# Substitutions in a minibinder against PhoB

The target was the phosphate regulon transcriptional regulatory protein PhoB from Eubacteriales.

Target sequence: MWGNPSVNEYREFELKNVHIYCGSQSVEVSGNEIALTRLEYQFLVYLAEHENKAISREELLNEIWQIEYPIETRATDDTVKRLRKKLKEAQAQIQIETIRGFGFIIKKNKA

Starting minibinder: QGAFVAMIKGKTPSETVQIGDDFIAEMLKRDDGERILRRAIRDRRRWAEDNNLSDEMLDALAIFNARADAAIRILEERKAAAQQ

Predicted structure:
Amino acid sequence: MWGNPSVNEYREFELKNVHIYCGSQSVEVSGNEIALTRLEYQFLVYLAEHENKAISREELLNEIWQIEYPIETRATDDTVKRLRKKLKEAQAQIQIETIRGFGFIIKKNKA
Amino acid sequence: QGAFVAMIKGKTPSETVQIGDDFIAEMLKRDDGERILRRAIRDRRRWAEDNNLSDEMLDALAIFNARADAAIRILEERKAAAQQ
Repeated sequence: MWGNPSVNEYREFELKNVHIYCGSQSVEVSGNEIALTRLEYQFLVYLAEHENKAISREELLNEIWQIEYPIETRATDDTVKRLRKKLKEAQAQIQIETIRGFGFIIKKNKA
Repeated sequence: QGAFVAMIKGKTPSETVQIGDDFIAEMLKRDDGERILRRAIRDRRRWAEDNNLSDEMLDALAIFNARADAAIRILEERKAAAQQ
């Protein structure tokens, strides 16, 4: 904590029981680290940075895979499917919803 | 199983990304590249559904899928331009 305030070098996100530590690129649910691939982690962080905001598939492709063309692909859906399963298995109190024809949104579950 | 799946069986995730990129580069040179890329995407999806692949391999396949779809867009645009 000494020195400069965090100038985004040590970003952390807390959404209910999910903790995202950007410095170590790790995620904990109820205090237990869950195993995400780098791609799954990147999707989670991006959506969490924009909680309650609908994020298009095109935006995810551009931000995470540096694909600058507007394309139709199911590749993002494949990654989100795996991420959802891991969050559900860990009993995370957040969910990623599909907005058909557009993209995805992350929300806190109702307690 | 398709020809792309045959090329990546037994490969590491890193090798799969490289094989995928080389495959896409070759398809961009072919008149039938779009058809071949669409088949490769379908075949690798079926293969992944039928096998218990590591999460890291699934990432490599997702990277291939996204890049192959981008190449398909390029090939579609070339075809449209050639018909005008």

All structures and outcomes described here were computed, and none was measured.

## The binder's fourth helix

The first variant combined Leu58Ser, Ala62Val and Asn65His in the binder's fourth helix. The starting design had no reliable placement on PhoB, so the old residues had no assignable partners. Under these substitutions, predicted affinity hardly moved. The placement stayed uncertain, and the starting design remained the incumbent.

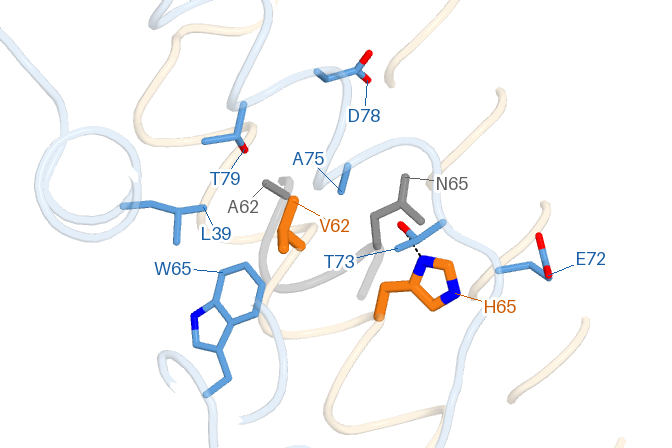
Ala62Val and Asn65His near target Trp65, Thr73 and Asp78, with old side chains gray, new ones orange and target residues blue. Only one of the repeated predictions is pictured each time, with dashes for its possible hydrogen bonds; the text counts only contacts that most of the models share.

Asp55Thr removed a negative charge from the same helix, again at a position with unknown contacts. This variant was predicted to be a weaker binder than the incumbent. Neither had a dependable pose from which to read a cause.

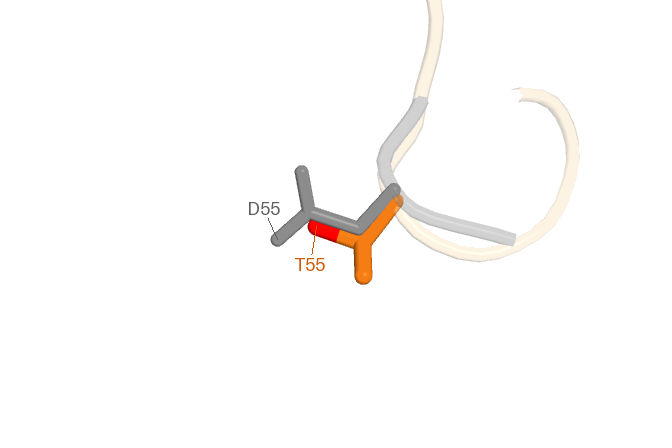
Asp55Thr, with the old binder laid onto the new pose and no target residue close enough to draw.

Ala70Ser added a hydroxyl farther along the helix. Against the incumbent, it lost on predicted affinity. Serine favors helices less than alanine does, which may have mattered, but the interface remained undefined.

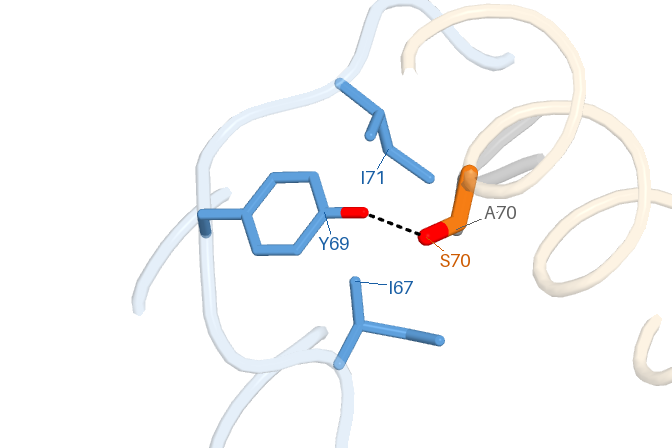
Ala70Ser beside target Ile67, Tyr69 and Ile71.

Leu58Thr exchanged a hydrophobic side chain for a shorter, polar, beta-branched one. Modelled binding was impaired, and there were still no trustworthy contacts to explain why.

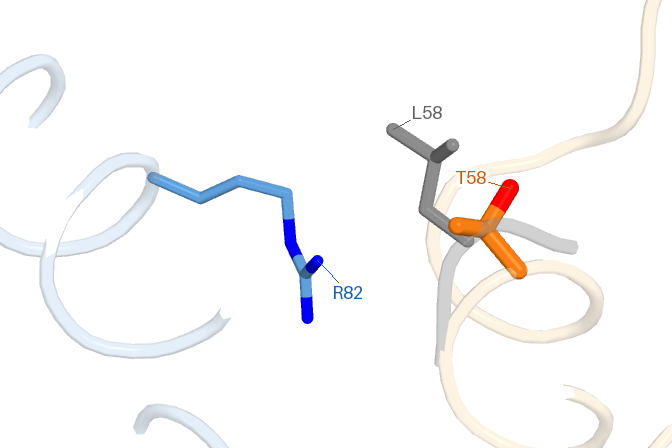
Leu58Thr beside target Arg82.

The next variant joined Arg46Gln in the third helix to Leu58His and Asn65Asp in the fourth. Set against the incumbent, it was predicted to be a far stronger binder, and all three substitutions were carried forward. The binder now had a defined pose. His58 lay against target Arg82, Gln46 made no lasting contact, and Asp65 sat close to the like charge of target Asp78, hardly an obvious advantage. No single substitution could be given the credit.

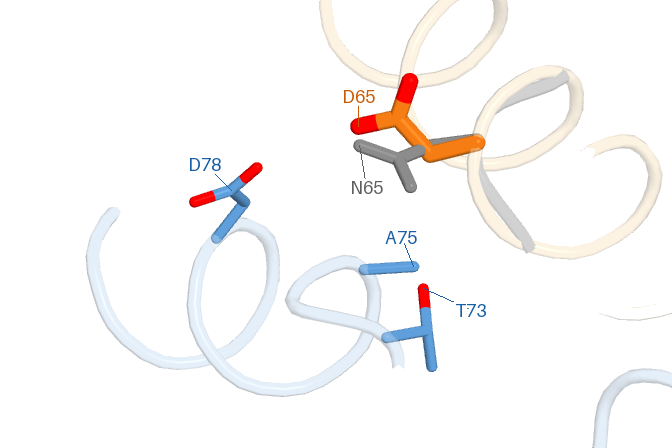
Asn65Asp among target Thr73, Ala75 and Asp78.

## The target loop from Ile67 to Thr73

Asp69His replaced a binder aspartate that rested against target Glu72 and Thr73 and hydrogen-bonded to the latter. Predicted affinity fell steeply. The binder could no longer be placed reliably, perhaps because the larger ring fitted poorly against the loop.

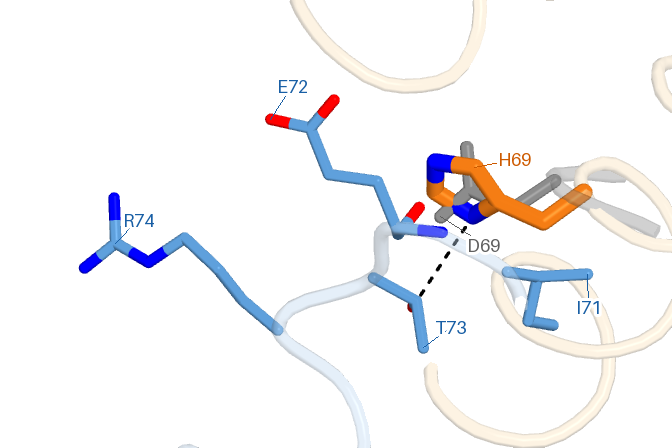
Asp69His beside target Ile71, Glu72, Thr73 and Arg74.

Ala70Glu put a long, charged side chain where the binder's alanine touched target Ile67 and Ile71. The variant was computed to bind about as well as the incumbent and was not kept. Glu70 touched only Ile67, and binder Arg73 lost its packing against target Tyr69. The glutamate's methylenes may have stood in for the alanine methyl.

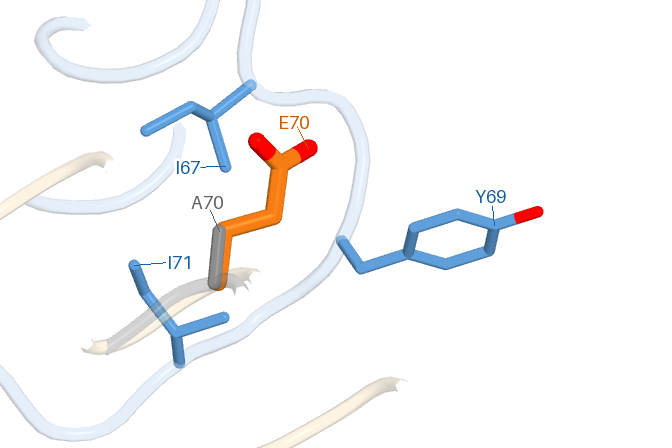
Ala70Glu beside target Ile67, Tyr69 and Ile71.

Arg73Leu changed a binder residue that lay along target Tyr69 and Ile71 and hydrogen-bonded to the Pro70 backbone. The variant lost heavily on predicted affinity. Leucine kept both packing partners but could not donate the hydrogen bond, and binder Asp69 came away from target Glu72. Hydrophobic contact alone appeared insufficient here.

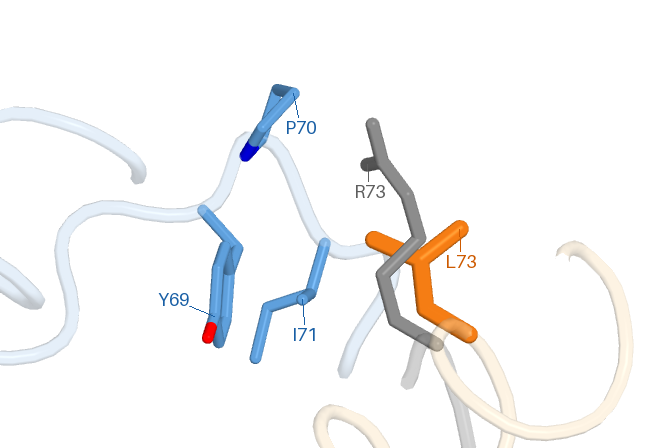
Arg73Leu against target Tyr69, Pro70 and Ile71.

## The Thr37 patch and the Tyr69 edge

Glu56Asp, Asp59Asn and Ile74Val came together. Binder Glu56 touched target Thr37, while Ile74 only grazed target Tyr69. Binder Asp59 hydrogen-bonded to Thr37, packed against it and Leu39, and sat near the target's acidic Glu40. The prediction was impaired binding. Asn59 kept the packing and hydrogen bond and added a bond to the Leu39 backbone, but Asp56 scarcely reached Thr37, and binder Ile63 left target Trp65. Val74 still grazed Tyr69. Lost packing may have outweighed any relief of repulsion near Glu40.

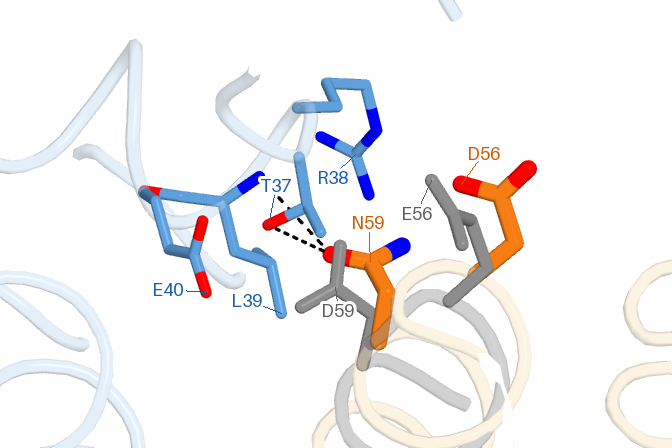
Asp59Asn and Glu56Asp beside target Thr37, Arg38, Leu39 and Glu40.

Ile74Met altered only the binder residue that brushed target Tyr69. Set against the incumbent, it was a weaker binder in the prediction. Methionine found no stable partner, though losing so marginal a contact did little to explain the result.

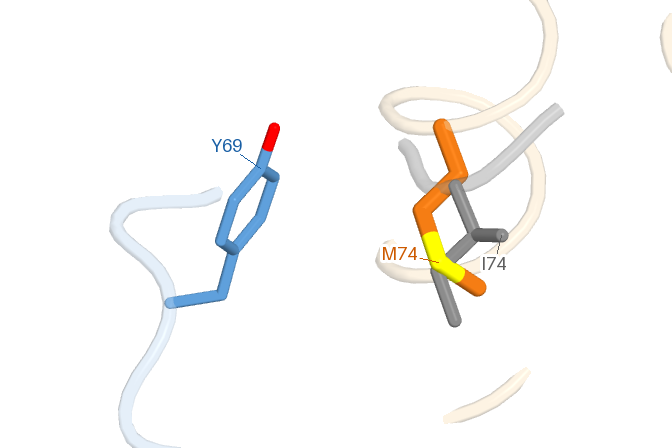
Ile74Met near target Tyr69.

## The charged face around Glu40 and Asp78

Asp55Asn, Asp59Glu and Asp65Ala altered three binder aspartates that lay near target acids, the first two by Glu40 and the third by Asp78. Asp55 also formed a salt bridge with target Lys86, and Asp59 held Thr37 and Leu39. Predicted affinity dropped sharply, and the pose became uncertain. Some of these aspartates probably contributed more than their repulsions cost, but their effects could not be separated.

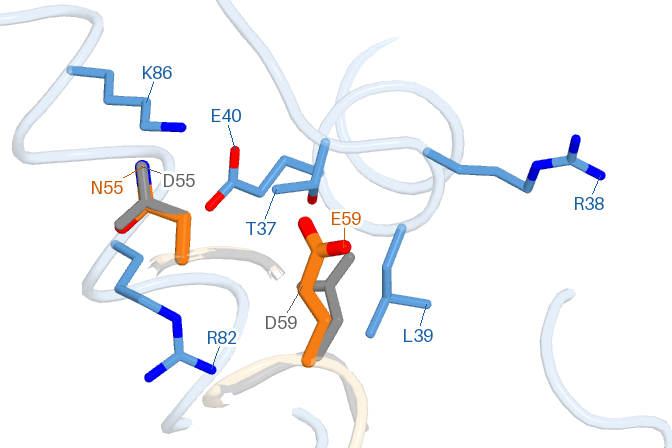
Asp59Glu and Asp55Asn, with the variant laid onto the earlier design's pose, near target Thr37, Glu40, Arg82 and Lys86.

Arg44Met replaced an arginine in the binder's third helix that formed a salt bridge with target Asp78. The variant was predicted to be a far weaker binder. Met44 had no persistent contact, although binder Asp65 gained packing against target Ala75. In this background, the charge pair seemed hard to spare.

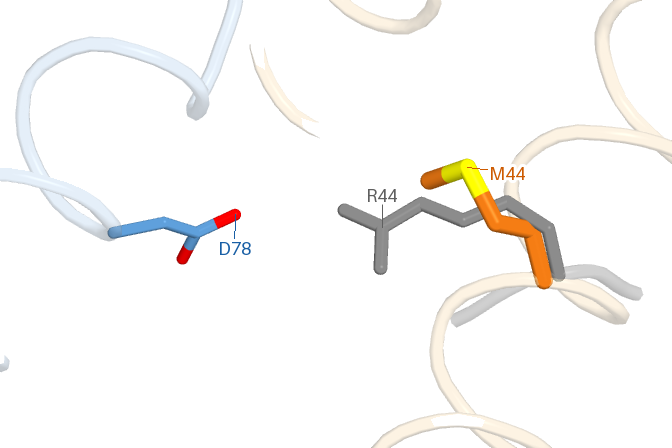
Arg44Met near target Asp78.

## Trp65 and its surroundings

Asp59Glu, Ile63Tyr and Asp69Glu enlarged three binder side chains. The originals contacted target Thr37 and Leu39, Trp65, and Glu72 and Thr73, respectively. Modelled binding was severely impaired, and no reliable pose remained. Crowding along the helix face was a plausible cause, though it could not be pinned on one position.

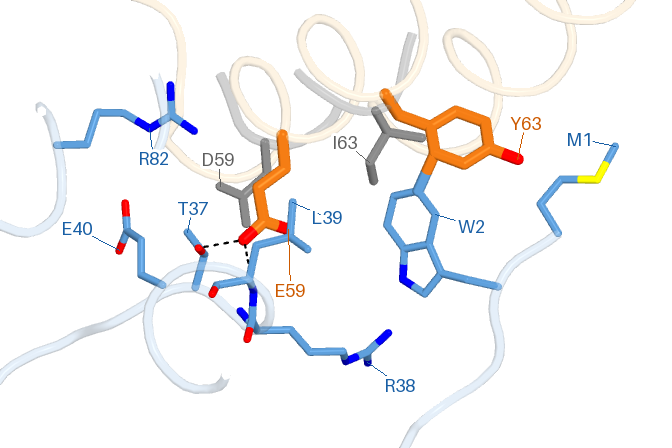
Asp59Glu and Ile63Tyr with target residues including Trp2, Thr37, Leu39 and Arg82.

Arg45Asn, Ala66Phe and Arg73Tyr followed. Binder Arg45 lay against target Arg74, despite their like charges, and bridged to Asp78. Binder Ala66 touched target Trp65, and Arg73 held the loop around Pro70. This variant lost to the incumbent on predicted affinity. Phe66 reached target Leu61, Trp65, Ile67 and Ile71, and binder His58 gained a hydrogen bond to Asp78. However, Tyr73 packed on the loop without the backbone hydrogen bond, and both third-helix salt bridges to Asp78 disappeared. Those losses may have masked any benefit from the phenylalanine.

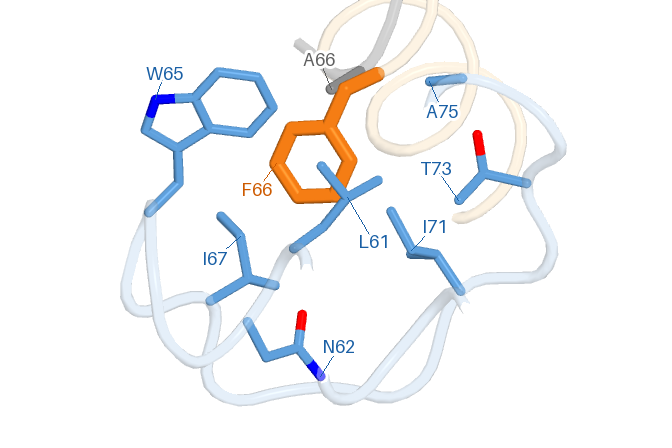
Ala66Phe among target Leu61, Trp65, Ile67 and Ile71.

## The target segment from Ile71 to Asp78

Asp69Gly removed the binder side chain that touched target Glu72 and hydrogen-bonded to Thr73. Set against the incumbent, it was predicted to be a stronger binder, and it was carried forward. Gly69 only skimmed target Ile71 and Glu72. Binder Arg38 gained a salt bridge to Glu72, while binder Arg73 lost contact with Ile71. Taken with the histidine and glutamate variants, this suggested that the loop left little room at position 69. Removing a negative charge beside Glu72 may also have helped.

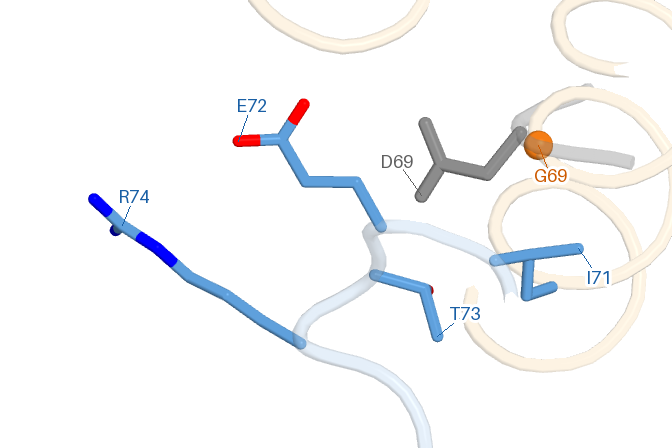
Asp69Gly beside target Ile71, Glu72, Thr73 and Arg74.

Arg44Met was then made in the Gly69 incumbent, where binder Arg44 still bridged to target Asp78. Predicted affinity moved upward, and the substitution was kept. Met44 again had no lasting partner, and binder Arg45 also lost its bridge to Asp78. In exchange, binder Glu49 paired with target Arg74, binder Ala62 packed against Ala75, and binder Asp65 hydrogen-bonded to Thr73. Only position 69 distinguished this from the earlier Arg44Met variant, so glycine probably allowed a compensating adjustment that aspartate had prevented.

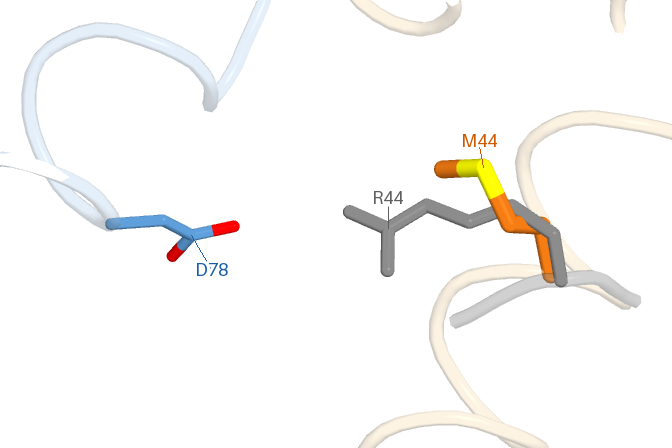
Arg44Met beside target Asp78.

## What PhoB wants from a binder

The best design carried Arg44Met, Arg46Gln, Leu58His, Asn65Asp and Asp69Gly. It had a confidently modelled interface and was predicted to bind far better than the starting design.

Final sequence: QGAFVAMIKGKTPSETVQIGDDFIAEMLKRDDGERILRRAIRDMRQWAEDNNLSDEMHDALAIFDARAGAAIRILEERKAAAQQ

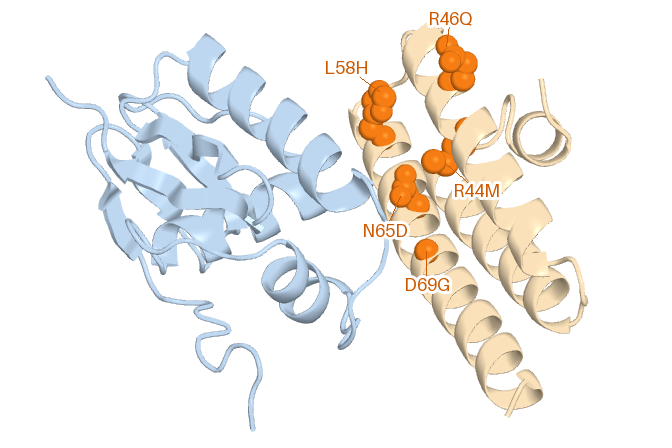
The final complex, with the target pale blue, the binder pale orange and side chains that differ from the start as orange spheres.

The predictions favored a fourth helix with polar ends and a compact middle. At one end, binder Asp55 paired with target Lys86, His58 lay against Arg82, and Asp59 engaged Thr37, Leu39 and Arg82. In the middle, binder Ala62, Ile63 and Ala66 covered target Ala75 and Trp65, while binder Asp65 hydrogen-bonded to Thr73 and the Arg74 backbone. Support for most of these choices came from contacts and combined substitutions. Single substitutions spoke more clearly at the loop, favoring glycine at binder position 69, a hydrogen-bonding arginine at 73 and isoleucine over methionine at 74. From the third helix, binder Arg38 and Glu49 complemented target Glu72 and Arg74.

The predictions disfavored bulk at binder position 69, loss of the hydrogen bond to target Pro70, and wholesale replacement of aspartates near target acids. They favored giving up the binder's Arg44 salt bridge only once Gly69 was in place.